Engineer: What surface of the target does the binder cover? The target is a rhodanese domain-containing protein from Chytridiomycetes, and the binder is an 88-residue helical minibinder.

Target: MSSSSTGTPGAPKYIDAEVLASLVRDPTKTPGKDYVVVDVRGEDFGFGNIPGAVNIPSHEFLDRPRDFVEPLNSVPKVIFHCALSQVRGPKCANHYQQVSAVVRGQQEAAKEGEGAPQEILILRGGFQNWQNLYAKESDLVENYNAQFWKEEL

Starting binder: SAREVARRAMRRALREARARGLSLRDAPSVFRRVFAEELRRAPDVDPDDVGARFLRRVKRALEREGFSPEEQRRLVAEMIDEIARVFQ

Analyst: It covers the loop from Cys82 to Val87 with neighboring Arg88, a helix bearing Gln128, Asn129 and Asn132, and the tail ending in Glu151, Glu152 and Leu153. All structures and binding effects here are computed, not measured.

Engineer: Is Arg53Met, in the binder's third helix, a neutral change?

Analyst: No, it's predicted to be beneficial. Arg53 makes a salt bridge and a backbone hydrogen bond with target Glu152, which methionine only grazes. However, binder Arg56 now pairs with Glu152, and binder Asp48 and Asp49 pair with target Arg88, which may outweigh the loss. This design becomes the baseline.

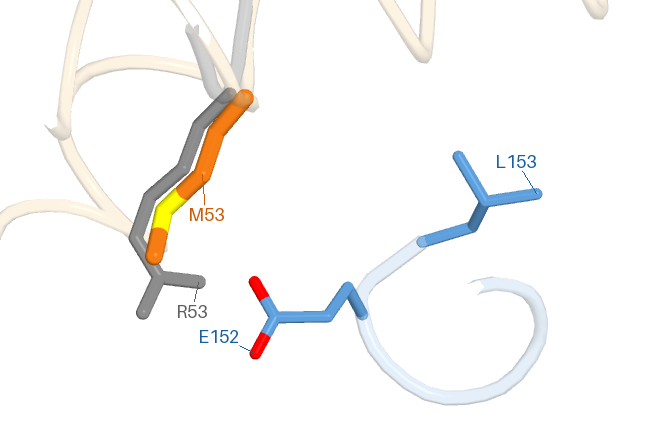
Arg53Met beside target Glu152 and Leu153, with the old side chain gray, the new one orange and target residues blue. Here and below, any dashes link polar atoms that lie close in one sampled model; the text counts only contacts that most of the models share.

Engineer: How would you tag Asp48Glu, in the same helix: better, worse or tie?

Analyst: Worse, by prediction. Both acids hydrogen-bond to the target loop's backbone and pair with Arg88. The longer glutamate loses contact with Cys82 and the Arg88 backbone, while binder Asp46 and Pro47 lose packing nearby. The extra length seems to fit poorly in this design, so Asp48 stays.

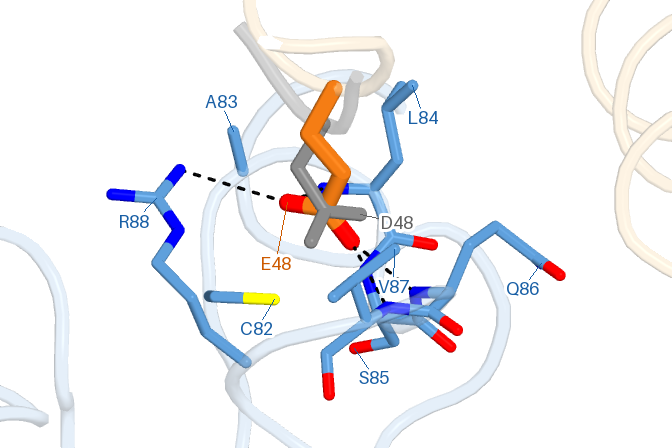
Asp48Glu at target residues Cys82 through Arg88.

Engineer: Does Arg7Lys/Gly51Lys/Met53Ser weaken or strengthen the association?

Analyst: It's predicted to weaken it greatly, and no reliable bound arrangement emerges. In the baseline, first-helix Arg7 has no lasting contact, while Gly51 and Met53 skim target Leu84 and Glu152 respectively. A lysine might not fit where glycine sits, but the swaps can't be separated. None is kept.

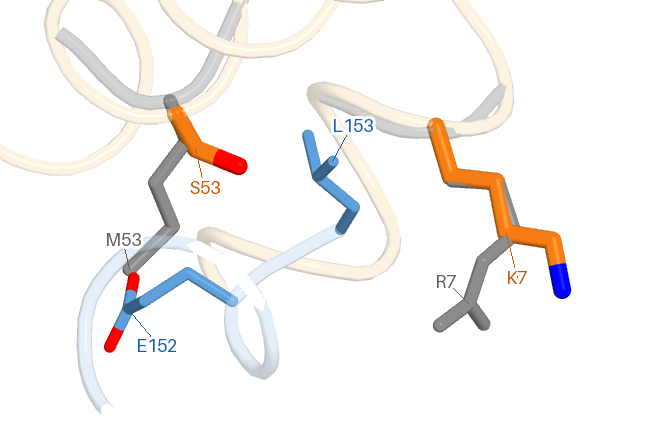
Arg7Lys and Met53Ser near target Glu152 and Leu153, overlaid on the baseline pose.

Engineer: Is Ala84Lys, in the binder's fourth helix, bad news for binding?

Analyst: Yes, predicted binding suffers badly. Ala84 only brushes target Gln86, yet with lysine the binder has no convincing placement. I infer that this spot can't accommodate a long, charged side chain. Alanine stays.

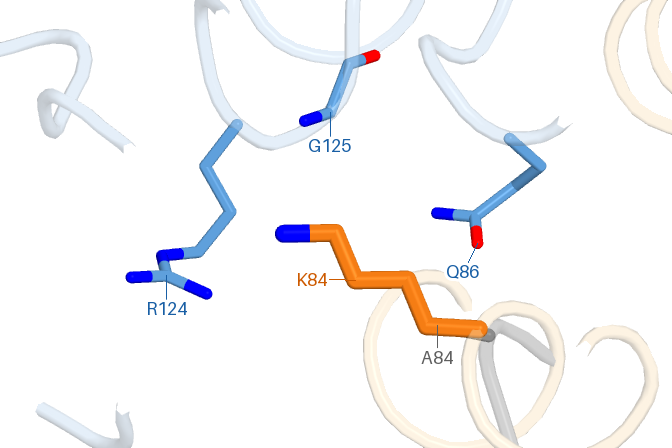
Ala84Lys near target Gln86, Arg124 and Gly125, overlaid on the baseline pose.

Engineer: Does Arg57Phe/Pro69Glu raise, lower or preserve binding?

Analyst: It raises predicted binding. Third-helix Arg57 rests against target Leu153, and phenylalanine's ring reaches Glu151 too. In the fourth helix, Pro69 has no steady partner, whereas glutamate forms a salt bridge with target Lys136. The binder's first helix also gains contacts with the tail. Either swap could be responsible, and both join the baseline.

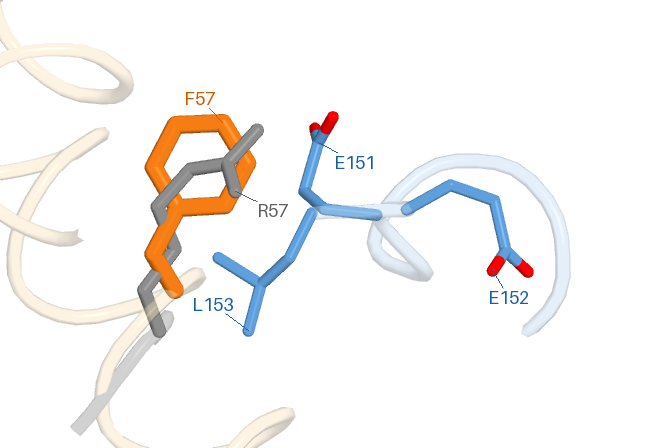
Arg57Phe beside target Glu151, Glu152 and Leu153.

Engineer: Weaker or stronger: the binder with Asp48Glu/Arg60Ala/Arg73Lys?

Analyst: Stronger, as modelled. Glu48 hydrogen-bonds along the target backbone from Leu84 to Arg88 and pairs with Arg88's side chain, engaging more of the loop than Asp48 does. Third-helix Ala60 trades arginine's salt bridge with target Glu152 for packing against Glu151. Fourth-helix Lys73 retains contact with target Asn132 and Leu133 and adds a hydrogen bond to Leu133's backbone.

Asp48Glu alone scores against the earlier baseline as a loss, so either its surroundings now suit it or the other swaps compensate. All three carry forward.

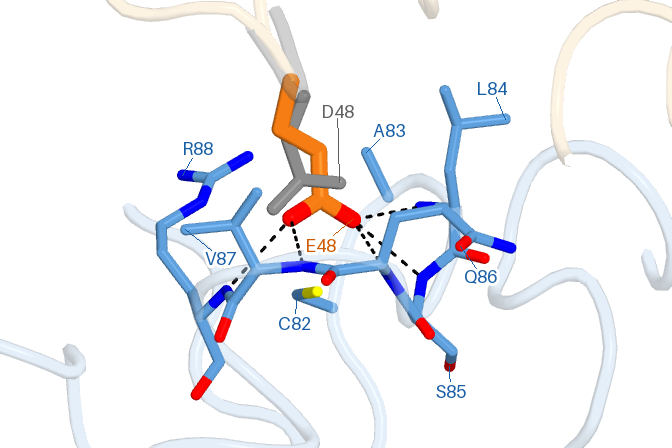
Asp48Glu along the target stretch from Cys82 to Arg88.

Engineer: Is Asp49Thr/Ile83Trp/Phe87Glu neutral for binding?

Analyst: No, it's predicted to be highly detrimental, and the binder shifts position. Third-helix Asp49 pairs with target Arg88, whereas threonine sits against target Asp44. In the fourth helix, Trp83 presses on target Leu84, which isoleucine hardly reaches, and Glu87 keeps phenylalanine's contact with target Gln86 but loses Val87. Lost charge pairing, added bulk or lost hydrophobic cover could each contribute. The baseline stands.

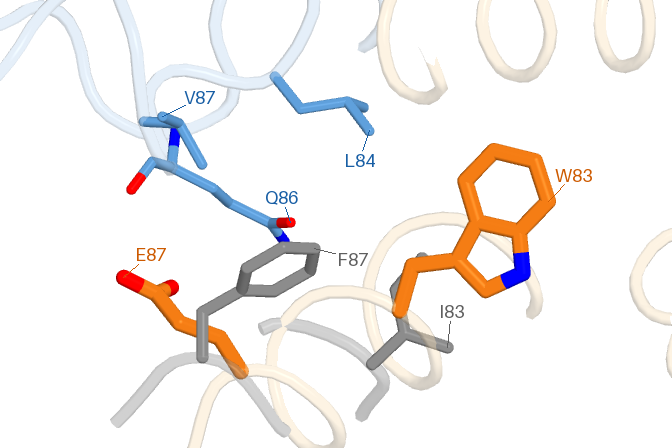
Phe87Glu and Ile83Trp near target Leu84, Gln86 and Val87.

Engineer: Better, worse or tie for Gln88Ser, at the binder's C-terminus?

Analyst: A predicted tie. Neither side chain makes a lasting target contact, so shortening it probably changes little. Gln88 stays.

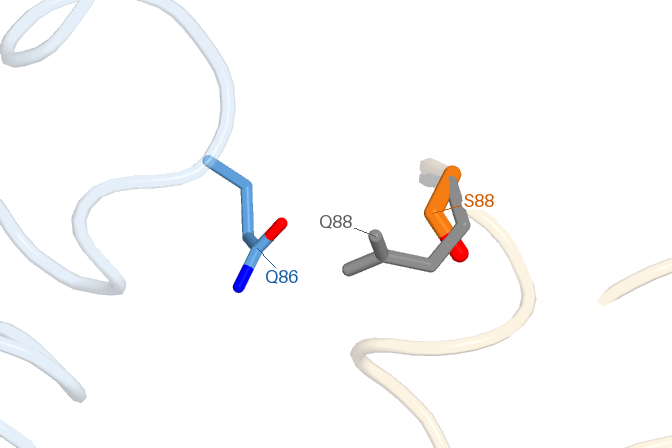
Gln88Ser with target Gln86.

Engineer: Does Met10Ala, in the first helix, weaken or strengthen the association?

Analyst: It's expected to do neither. Methionine lies against target Leu153 and alanine scarcely reaches it, but binder Arg11 takes up contact there, perhaps compensating. The baseline keeps Met10.

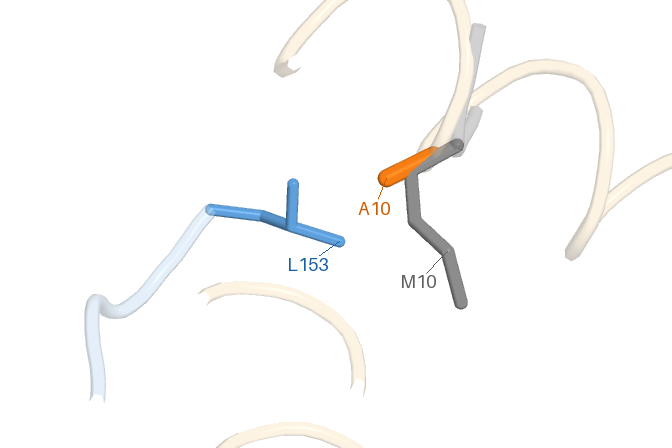
Met10Ala beside target Leu153.

Engineer: Is Arg3Tyr/Leu55Tyr bad news?

Analyst: Yes, computed binding falls sharply. First-helix Arg3 forms a salt bridge with target Glu151, which uncharged tyrosine can't replace. Third-helix Tyr55 meets target Leu84 and Gln128 as leucine does, though its larger ring may fit less well. Binder Glu48 also loses its hydrogen bond to target Arg88's backbone. Neither swap can be singled out, and both are dropped.

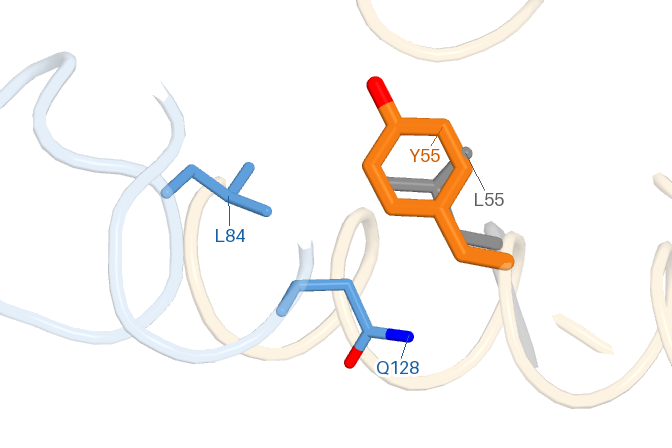
Leu55Tyr beside target Leu84 and Gln128.

Engineer: Does Leu55Ile/Ile80Gln/Phe87His raise, lower or preserve binding?

Analyst: It lowers predicted binding a great deal. Ile55 keeps target Gln128 but loses Leu84. Fourth-helix Gln80 exchanges isoleucine's packing against target Asn129 for hydrogen bonds with Gln86 and Gln128. His87 still meets target Gln86 and Val87, with a more polar ring. Binder Glu48 also loses some loop contacts. Poorer nonpolar packing at the loop is a plausible cause, and the baseline holds.

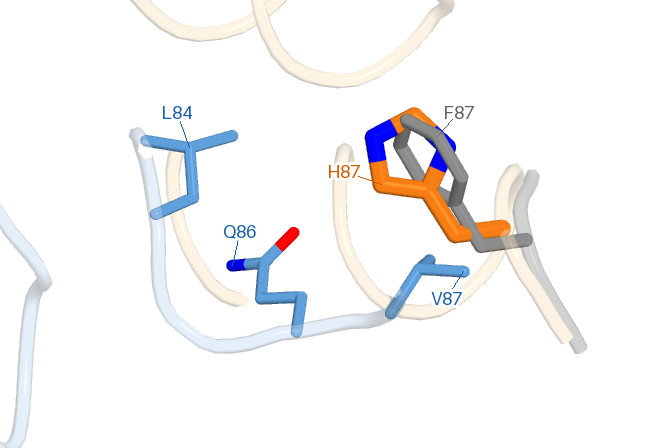
Phe87His near target Leu84, Gln86 and Val87, with the baseline binder overlaid on the new pose.

Engineer: Weaker or stronger with Ile80Gln alone?

Analyst: Neither, in the prediction. Glutamine gives up target Asn129, but hydrogen-bonds to Gly125's backbone and lies against Gln128, apparently an even trade. That points suspicion in the previous design toward Leu55Ile, Phe87His or the combination. Ile80 stays.

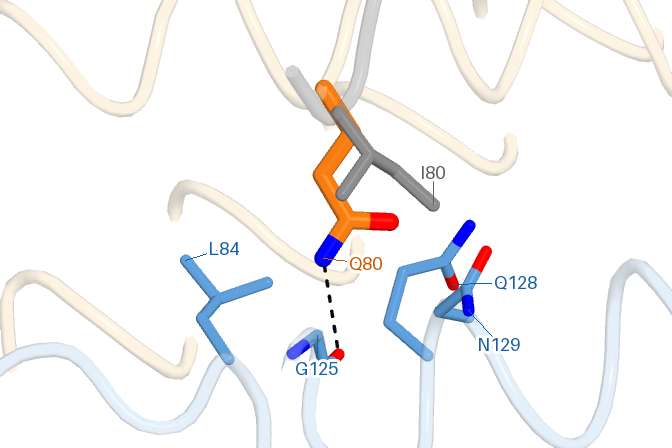
Ile80Gln among target Leu84, Gly125, Gln128 and Asn129.

Engineer: Is Arg11Lys/Ile80Gln a neutral change?

Analyst: Yes, it's predicted to be about neutral. Gln80 makes the same trade, and lysine, like arginine, is positively charged and only skims target Leu153 from the first helix. The baseline is unchanged.

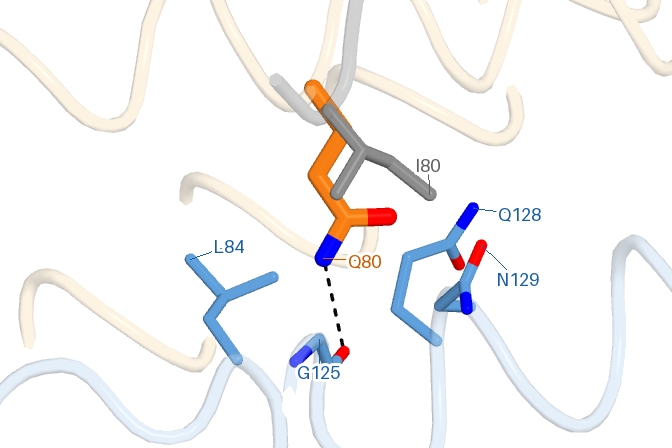
Ile80Gln, from the paired swap, with target Leu84, Gly125, Gln128 and Asn129.

Engineer: And Arg11Met: better, worse or tie?

Analyst: A tie, as computed. Methionine's contact with target Leu153 is just as faint as arginine's, suggesting that charge here matters little. Arg11 remains.

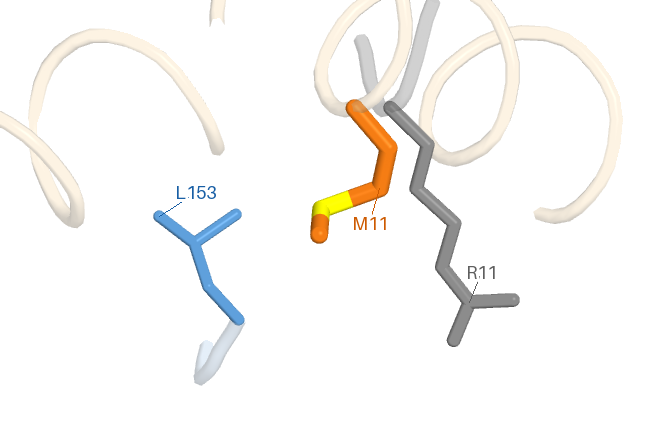
Arg11Met near target Leu153.

Engineer: Does Arg3Ala/Phe87Lys weaken or strengthen the association?

Analyst: It weakens the modelled association severely, and the binder moves. Ala3 loses the salt bridge with target Glu151, Lys87 leaves target Gln86 and Val87, and binder Glu48 slips off target Cys82 and Leu84. Contacts with both tail and loop go at once, so their shares of the loss are unclear. Neither swap is kept.

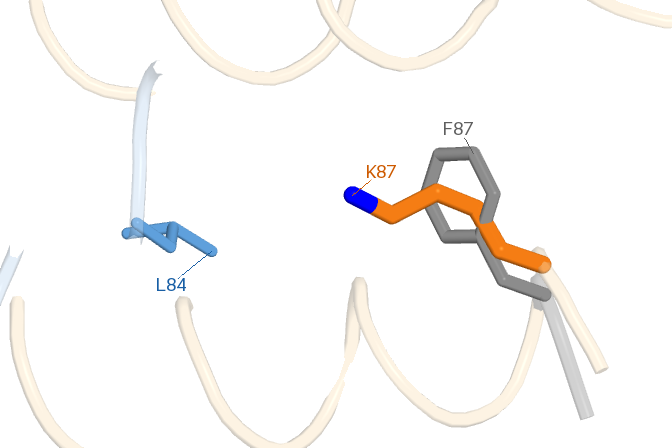
Phe87Lys near target Leu84, with the baseline binder overlaid on the new pose.

Engineer: Is Glu48Gln bad news for binding?

Analyst: Yes, predicted binding suffers. Glutamine has nearly glutamate's shape but no charge. It keeps hydrogen bonds to the target backbone at Gln86 and Val87, while losing those at Leu84, Ser85 and Arg88, along with the Arg88 salt bridge. The loop probably prefers a carboxylate, whose oxygens both accept hydrogen bonds from backbone amides. Glu48 stays.

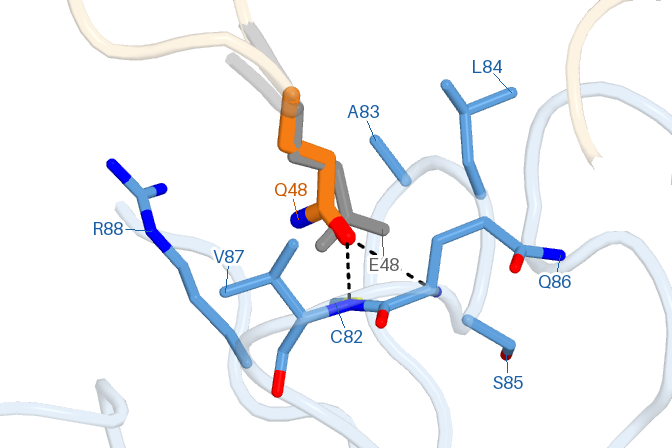
Glu48Gln at target residues Cys82 through Arg88.

Engineer: Which design comes out best overall?

Analyst: The one carrying Asp48Glu/Arg53Met/Arg57Phe/Arg60Ala/Pro69Glu/Arg73Lys. It's predicted to bind far better than the starting binder, with a confidently modelled interface.

Final binder: SAREVARRAMRRALREARARGLSLRDAPSVFRRVFAEELRRAPDVDPEDVGAMFLRFVKAALEREGFSEEEQKRLVAEMIDEIARVFQ

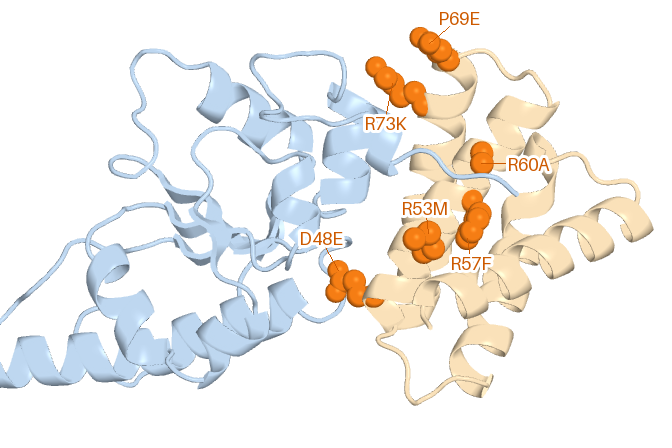
The final complex, with the target pale blue, the binder pale orange and side chains that differ from the start as orange spheres.

Engineer: So what does this target want from a binder?

Analyst: At the target loop, the predictions favor an acid at binder position 48, with the better length possibly depending on context. Around it, the best design has Asp49 pairing with target Arg88, and hydrophobic Leu55 and Phe87 covering target Leu84 and Val87.

At the target's acidic tail, they favor a mix of charge and packing: binder Arg3 and Arg56 pair with Glu151, while Met53, Phe57 and Ala60 supply nonpolar contact. Binder Lys73 and Val76 rest against the target helix, and Glu69 pairs with target Lys136 just beyond it. Of these, only Met53 has a predicted benefit shown in isolation.

Binder positions 10, 11, 80 and 88 tolerate the swaps tried. The predictions argue against neutralizing Glu48 or putting lysine at binder position 84. They also warn against replacing Arg3, Leu55 or Phe87, though those large losses all come from combined swaps.